The binder covers a surface of bacterial translation initiation factor IF-3 where a helix exposes aromatic and aliphatic side chains around a glycine, near a lysine-rich loop and an aspartate on a strand.

Target sequence: MRITNISLDNKTKKTRVNGQIYAREVRLIDAEGEQAGVMSSREALAKAEAVGLDLVEISPNTAPPVCRIMDYGKYLFELSKRSKKKSKQVQVKEIKMRPVTDIGDYQVKMRKAGEFLDAGDKVKITVRFRGREMAYQDLGRDLLDRVVRDMQEHAVIEQTPRMEGRQMVMVLSPAKGK

Starting minibinder, 64 residues: PEEDFIITRVYIENGDLYLYLASGDIKYIDLEELRKEAPNDEHFYEIIAYFFMKAYEYRKRQLQ

Modelled complex:
Amino acid sequence: MRITNISLDNKTKKTRVNGQIYAREVRLIDAEGEQAGVMSSREALAKAEAVGLDLVEISPNTAPPVCRIMDYGKYLFELSKRSKKKSKQVQVKEIKMRPVTDIGDYQVKMRKAGEFLDAGDKVKITVRFRGREMAYQDLGRDLLDRVVRDMQEHAVIEQTPRMEGRQMVMVLSPAKGK
Amino acid sequence: PEEDFIITRVYIENGDLYLYLASGDIKYIDLEELRKEAPNDEHFYEIIAYFFMKAYEYRKRQLQ
């Protein structure tokens, strides 16, 4: 009997990088895209480390598996951007806040909002109220008024602040038709 | 070698993974989309750990 479970998860196999690569030998493609031949995975990893990059198993099902030296973090970032391009719709990014937010956290979130708006996305600012915080709705409105003033160069108001259940919600659109 | 993708700081907030680059740029990855690329939760967390290790390695080199 030769039945195995391979048909269950073949398309969900993880991409192996660096020390995760099990194969003893790999066919290496260097950072420039040139074939460097078959060598031990240990030697291939050392070559990737020598140039400050990662060893990525791009073809796990070949014998030997094919690996490439590349910046894996950049690859993952570019992959996520490609996914968004496939949507081609203006995205609405949500930024969640509490009615009382310290200045450091506020500034980080405003930087994020600016980047979303500069990328052409809409930003939904949501102020969540919990328990006793429902008594603080004036603070939530004051916070959103501050956001409007601080984001004037990046955005226009698409939806003015309003309560939606236990949240106060405002939507900002990019200021220019980029 | 056109643009350095050197990660200096990483943090997660509101479903996004933020990547601070040595160039001064701030990039992000939508974690919901990243989870779709991972075959399971263990791999998803390994990807996140990879990014945090890159930032740690950068800081370690700066202290030498």
């Amino acid at each position: 009997m030769r039945i195995t479970n391979i048909s269950l998860d073949n398309k969900t196999k993880k991409t192996r990088v660096n020390g995760q690569i099990y194969a003893r030998e790999v066919r290496l493609i260097d950072a420039e895209g040139e074939q460097a031949g078959v060598m031990s995975s240990r030697e291939a990893l050392a070559k990737a480390e020598a140039v400050g990059l990662d060893l990525v198993e791009i073809s796990p099902n070949t014998a030997p598996p094919v690996c490439r030296i590349m910046d894996y973090g950049k690859y993952l970032f570019e992959l996520s951007k490609r996914s968004k391009k496939k949507s081609k719709q203006v995205q609405v990014k949500e930024i969640k806040m509490r009615p009382v937010t310290d200045i450091g956290d506020y500034q980080v979130k405003m930087r994020k909002a600016g980047e979303f708006l500069d990328a052409g996305d809409k930003v939904k600012i949501t102020v969540r109220f919990r328990g006793r915080e429902m008594a603080y709705q004036d603070l939530g409105r004051d916070l959103l008024d501050r956001v409007v003033r601080d984001m004037q160069e990046h955005a226009v108001i698409e939806q003015t602040p309003r309560m939606e259940g236990r949240q106060m919600v405002m939507v900002l659109s990019p200021a220019k038709g980029k | 070698p056109e643009e350095d993708f050197i990660i200096t700081r990483v943090y997660i907030e509101n479903g996004d993974l933020y990547l601070y680059l040595a160039s001064g740029d701030i990039k992000y990855i939508d974690l919901e989309e990243l989870r779709k690329e991972a075959p399971n939760d263990e791999h998803f967390y390994e990807i996140i750990a990879y990014f945090f290790m890159k930032a740690y390695e950068y800081r370690k080199r700066q202290l030498q």

All structures and binding effects described here are computed, and none is measured. Each candidate is built from the best design so far, called the parent, and compared with it.

Problem 1. What does aspartate in place of Glu37 do in the binder's first helix?

Solution. The swap is predicted to be harmless but no improvement, so the parent stays. Glutamate rests against target Leu79, whereas the shorter aspartate hydrogen-bonds to target Ser83. The binder shifts, bringing its Ile29 against target Ser80 and its Ile47 against target Leu76, in what seems an even trade.

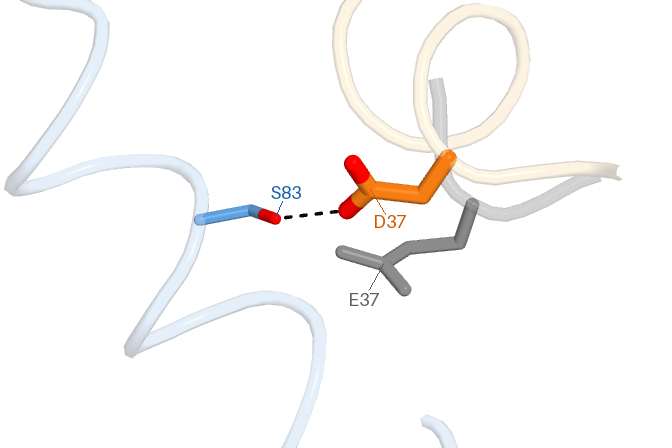
Aspartate (orange) in place of Glu37 (gray), with target Ser83 (blue) and the old binder laid onto the new pose. In every panel, a dashed line is a polar contact in that particular model; the text counts only contacts that most of the models share.

Problem 2. How does the binder fare with leucine in place of loop residue Phe5 and valine in place of Ile47, in its second helix?

Solution. The pair is predicted to be harmful. In the parent, Phe5 lies against target Gly73, Lys74 and Phe77, while Ile47 grazes target Tyr72 and Leu76. The candidate has no reliable placement. Smaller side chains may underfill this patch, but neither swap can be blamed individually.

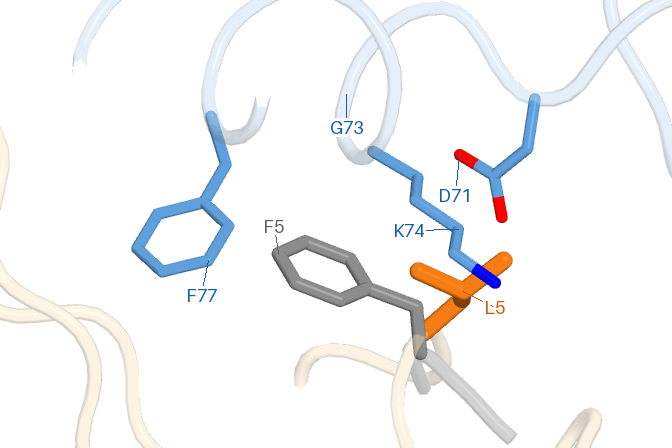
Leucine in place of Phe5, overlaid on the parent's pose beside target Asp71, Gly73, Lys74 and Phe77.

Problem 3. What follows from glutamine in place of Phe51, in the binder's second helix?

Solution. A harmful effect is predicted. The phenyl ring covers target Gly73 and Leu76, and without it the binding position becomes uncertain. Glycine leaves room for a broad ring to approach the helix, a space that polar, flexible glutamine probably fills poorly.

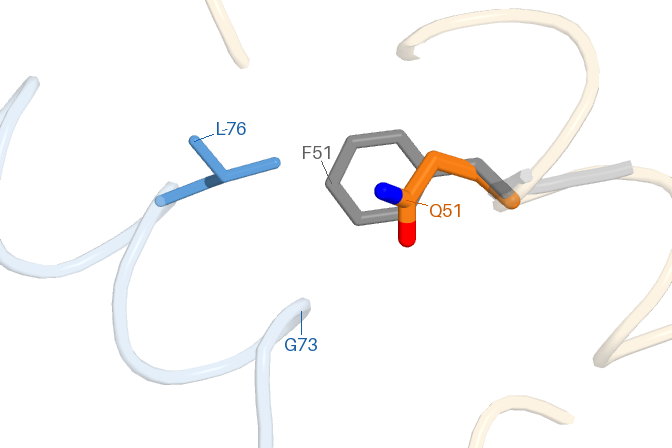
Glutamine in place of Phe51, overlaid on the parent's pose beside target Gly73 and Leu76.

Problem 4. What happens with alanine in place of Lys27, on the binder's third strand?

Solution. This is predicted to be harmful. Lys27 leans on target Phe77, and the alanine candidate finds no dependable fit. Lysine's long hydrocarbon stem can cover an aromatic ring that a methyl group likely cannot reach.

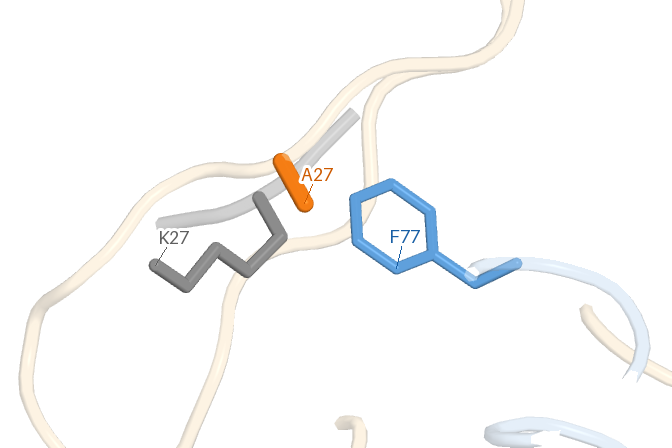
Alanine in place of Lys27, with target Phe77.

Problem 5. Suppose the binder takes glutamine in place of Glu13, on its first strand, and histidine in place of Ile29, on its third. What results?

Solution. Together the swaps are predicted to be harmful. In the parent, Glu13 has no steady partner, while Ile29 presses against target Phe77. No convincing complex emerges afterward. Putting polar histidine at a hydrophobic contact is a plausible cause, though it is not tested alone.

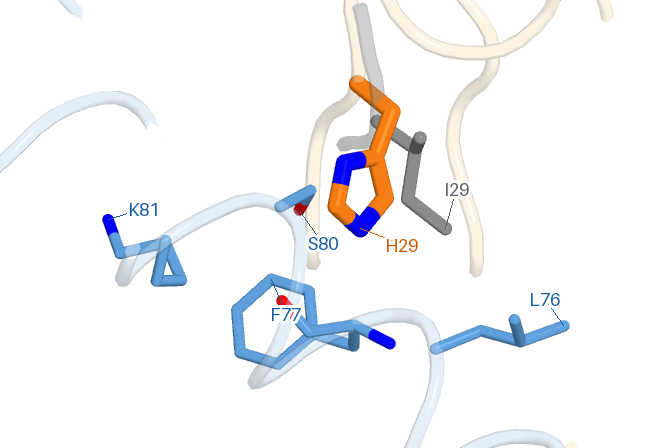
Histidine in place of Ile29, overlaid on the parent's pose beside target Leu76, Phe77, Ser80 and Lys81.

Problem 6. What about phenylalanine in place of Tyr20, on the binder's second strand, together with aspartate in place of Glu37?

Solution. The combination is predicted to be very helpful, and this candidate becomes the parent. Tyr20 has no lasting contact, but Phe20, lacking the hydroxyl, settles against hydrophobic target Val108. Binder Asp37 again trades target Leu79 for Ser83.

As the binder shifts, its Tyr11 hydrogen-bonds to target Lys112, and its Glu13 and Asp16 form salt bridges with target Lys112 and Lys93, respectively. Binder Tyr28 loses a hydrogen bond to target Lys84. Since Asp37 alone changes little, the gain appears to need Phe20, either by itself or in partnership with Asp37.

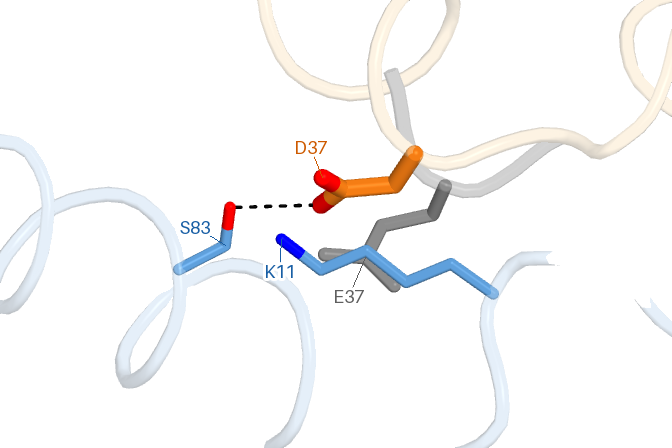
Aspartate in place of Glu37, with target Lys11 and Ser83 and the old binder laid onto the new pose.

Problem 7. How do glutamate in place of loop residue Pro39 and histidine in place of Tyr50, in the second helix, affect the binder?

Solution. They are predicted to be severely harmful. Pro39 sits against target Thr12 and Lys13. Tyr50 nestles among target Asp54, Tyr72 and Gly73, hydrogen-bonding to Asp54 and the Gly73 backbone. The candidate cannot be placed with confidence. Histidine may lack tyrosine's reach and glutamate may loosen the loop, but their effects cannot be separated.

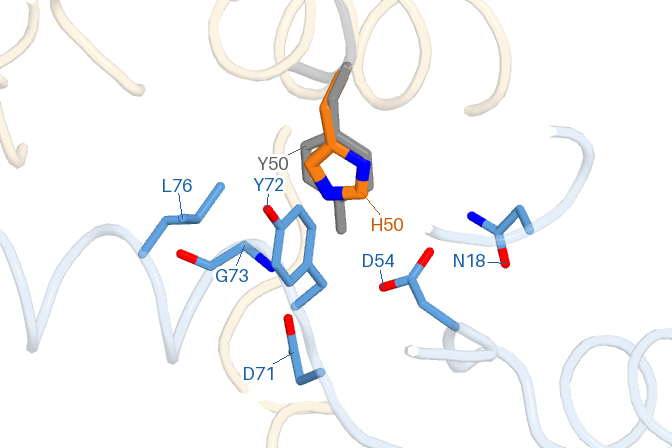
Histidine in place of Tyr50, overlaid on the parent's pose near target Asp54, Tyr72 and Gly73.

Problem 8. In the binder's loops, what comes of serine in place of Glu3 and aspartate in place of Asn40?

Solution. These swaps are predicted to be helpful, and both carry forward. Glu3 sits near the like charge of target Asp71, whereas neutral Ser3 hydrogen-bonds to it. Asn40 has no stable contact, and Asp40 just brushes target Lys14. Relieved repulsion and a weak new attraction could each contribute.

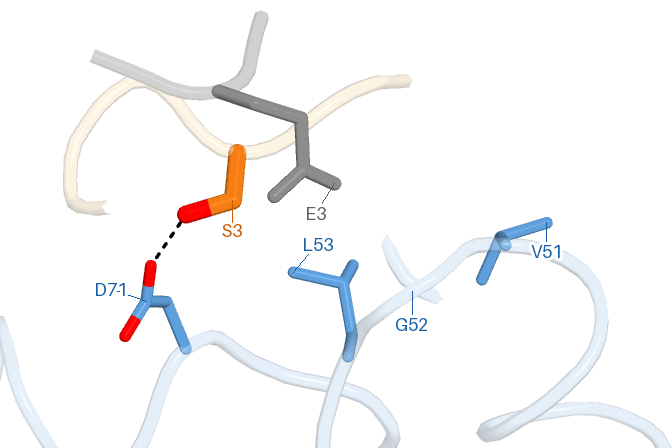
Serine in place of Glu3, with target Val51, Gly52, Leu53 and Asp71.

Problem 9. What is the effect of glutamate in place of the binder's Tyr50?

Solution. The swap is predicted to be very harmful. It removes the ring and hydroxyl that engage target Asp54, Tyr72 and Gly73, leaving no trustworthy binding arrangement. Beyond the lost packing, a negative charge near target Asp54 probably brings repulsion.

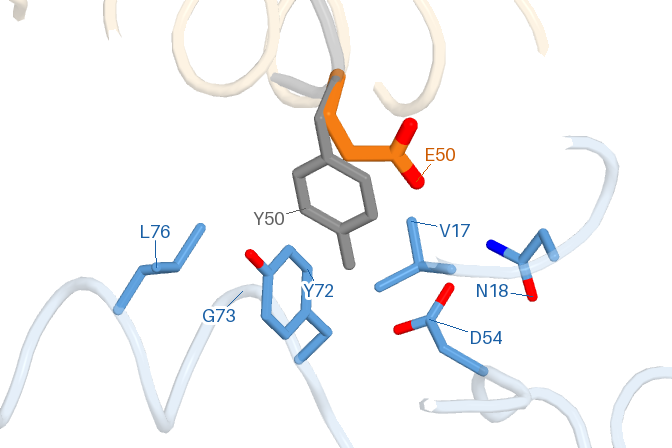
Glutamate in place of Tyr50, overlaid on the parent's pose near target Asn18, Asp54, Tyr72 and Gly73.

Problem 10. On the binder's first strand, how does glutamate in place of Tyr11 turn out?

Solution. It is predicted to be helpful, making this candidate the parent. Tyrosine hydrogen-bonds to target Lys112, while glutamate only skims it, so direct contacts do not explain the gain. Longer-range attraction to this positively charged region is one possibility.

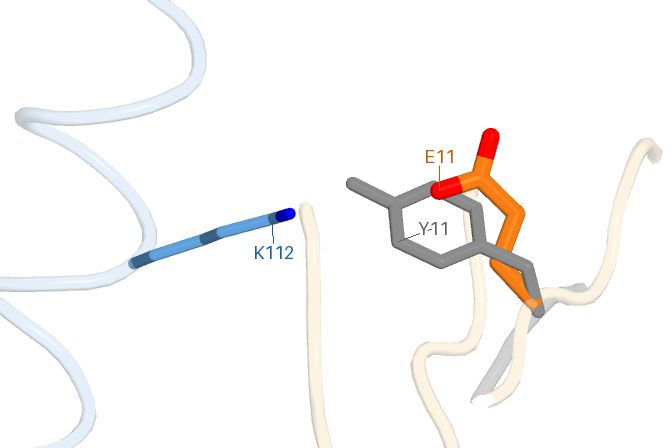
Glutamate in place of Tyr11, with target Lys112.

Problem 11. What if the binder has glutamate in place of Tyr28, on its third strand, and glutamine in place of His43, in its second helix?

Solution. A strongly harmful effect is predicted. Tyr28 lies across target Glu115 and Phe116, whereas Glu28 merely grazes target Phe77. Three other binder contacts disappear: Ile26 with target Val108, Lys27 with target Glu115, and Asp30 with target Lys93.

Gln43 keeps histidine's contact with target Lys14 and adds a hydrogen bond to the backbone of target Thr15, while binder Pro39 gains packing on the same loop. The losses cluster around binder position 28, suggesting without proving that an acid is a poor substitute for the ring beside target Glu115.

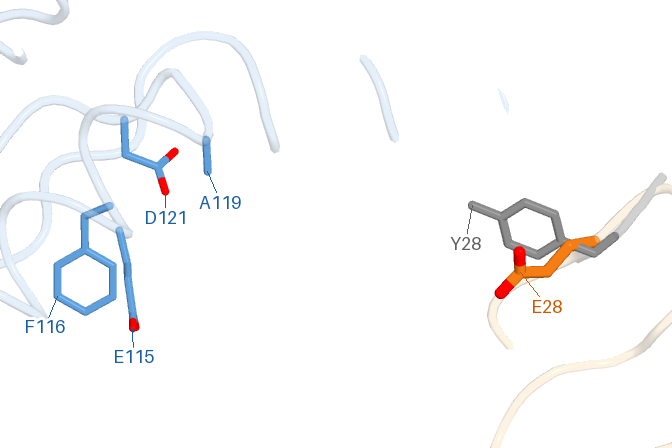
Glutamate in place of Tyr28, with target Glu115, Phe116, Ala119 and Asp121.

Problem 12. How does the binder respond to tyrosine in place of Phe5 and, on its third strand, asparagine in place of Asp30?

Solution. This pairing is predicted to be harmful. Tyr5 keeps target Lys74 and Phe77 and makes a backbone hydrogen bond to target Asp71, but loses target Gly73. Neutral Asn30 gives up the salt bridge to target Lys93, scarcely reaching it or Gln91. Either loss might outweigh the new packing of binder His43 and Ile47 on target Lys13 and Thr12.

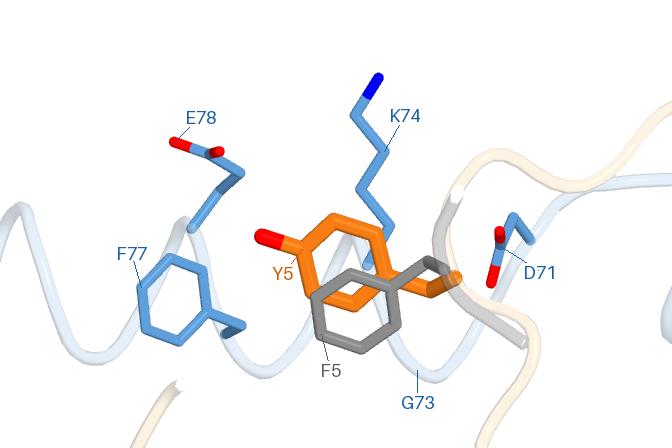
Tyrosine in place of Phe5, with target Asp71, Gly73, Lys74, Phe77 and Glu78.

Problem 13. What does threonine in place of the binder's Ile29 do?

Solution. It is predicted to be highly harmful. Isoleucine fits against target Phe77 and Ser80, and with threonine the complex is poorly defined. Both side chains branch near the backbone, so isoleucine's greater size and nonpolar character are probably what matter.

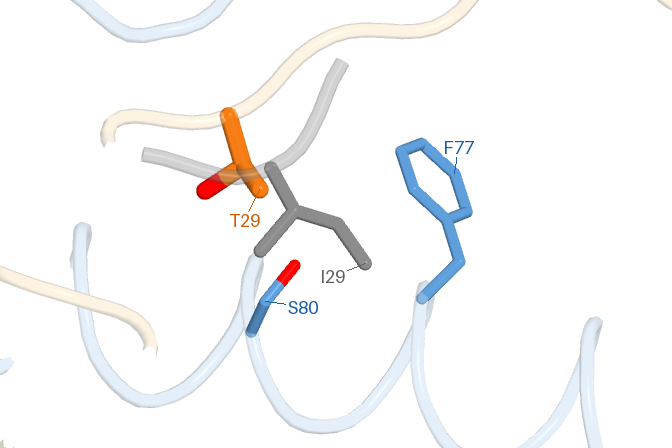
Threonine in place of Ile29, overlaid on the parent's pose beside target Phe77 and Ser80.

Problem 14. In the binder's first helix, what follows from arginine in place of Lys36?

Solution. The swap is predicted to be neutral, and the parent is kept. Lys36 hydrogen-bonds through its backbone to target Lys11, whereas Arg36 has no consistent partner. Binder Glu33 gains a salt bridge to target Lys84 and a hydrogen bond to target Gln91, which may compensate.

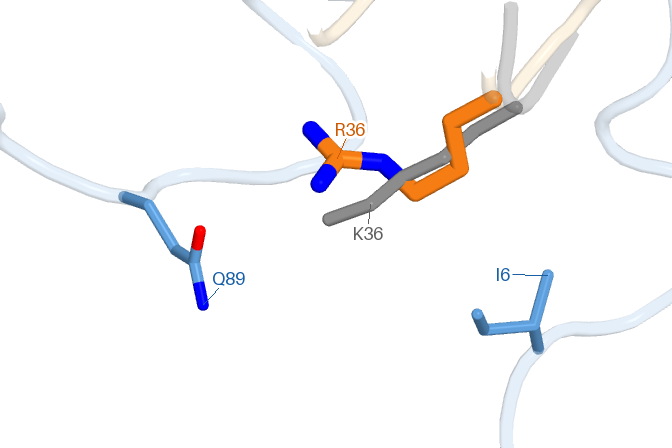
Arginine in place of Lys36, with target Ile6 and Gln89.

Problem 15. What happens to the binder with histidine in place of Asp30 and leucine in place of loop residue Ala38?

Solution. The predicted effect is harmful. Asp30's salt bridge to target Lys93 gives way to faint contact with target Gln91 and Lys93. Leu38 loses alanine's backbone hydrogen bond to target Lys11 and finds no steady replacement. Either loss could be responsible, and a new hydrogen bond from binder Tyr28 to target Asp121 apparently does not make up the difference.

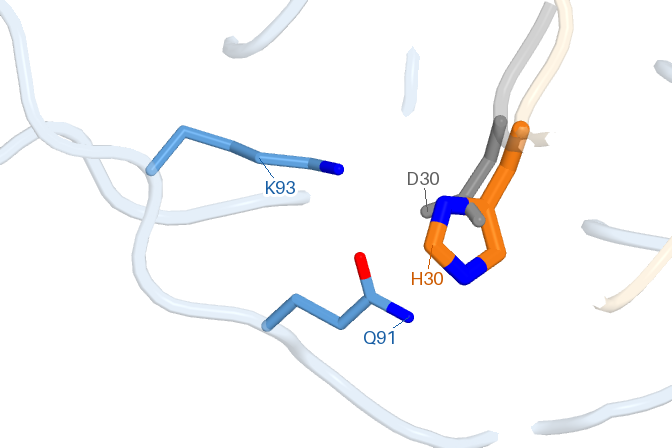
Histidine in place of Asp30, with target Gln91 and Lys93.

Problem 16. How does glutamine in place of Phe51 fare in the current parent?

Solution. Here it is predicted to be very harmful. As in candidate 3, removing the ring from target Gly73 and Leu76 leaves the binder without a credible placement. The contacts acquired since then seem unable to stand in for this packing.

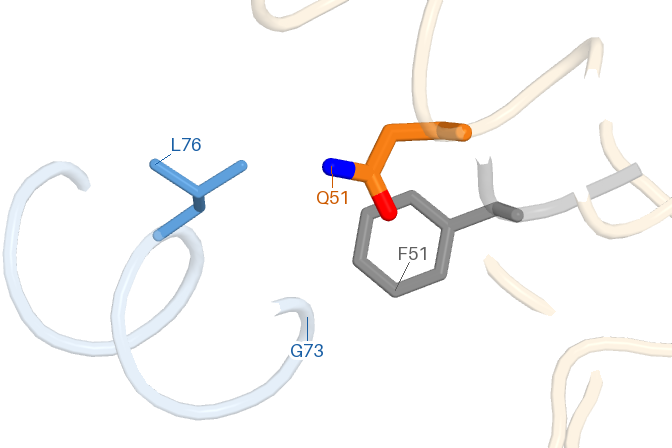
Glutamine in place of Phe51, with target Gly73 and Leu76.

The best design overall is candidate 10: PESDFIITRVEIENGDLYLFLASGDIKYIDLEELRKDAPDDEHFYEIIAYFFMKAYEYRKRQLQ

It carries serine in place of Glu3, glutamate in place of Tyr11, phenylalanine in place of Tyr20, and aspartate in place of both Glu37 and Asn40. It is predicted to be far better than the starting design, with a confidently modelled interface.

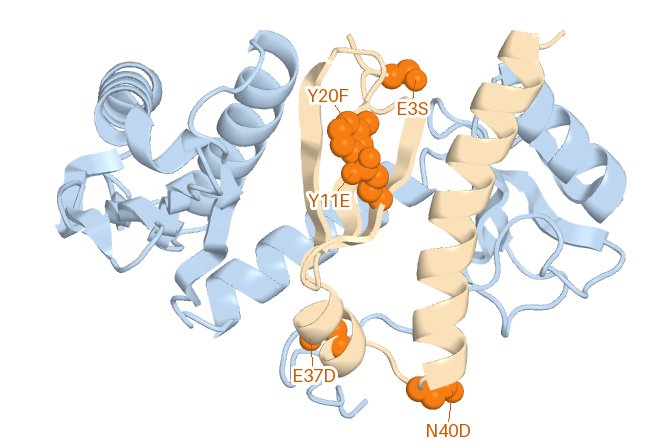
The final complex, with the target pale blue, the binder pale orange and side chains that differ from the start as orange spheres.

The predictions favor a binder that covers the target helix around Gly73, Leu76 and Phe77 with large, nonpolar surfaces. The clearest preferences are for phenylalanine at binder position 51, isoleucine at 29, a long side chain such as lysine at 27, and tyrosine at 50, which also hydrogen-bonds to target Asp54. Paired swaps give less direct support to binder Phe5 on this helix, and to binder Phe20 and Tyr28 facing the target helix that bears Val108 and Phe116.

Around that packing, the predictions favor complementary charges: acids at binder positions 11 and 13 near target Lys112, acids at 16 and 30 near target Lys93, and a small, neutral hydrogen-bonding residue at 3 beside target Asp71. They disfavor smaller or more polar side chains at the central hydrophobic contacts, and acids replacing the rings that face target Asp54 and, probably, Glu115.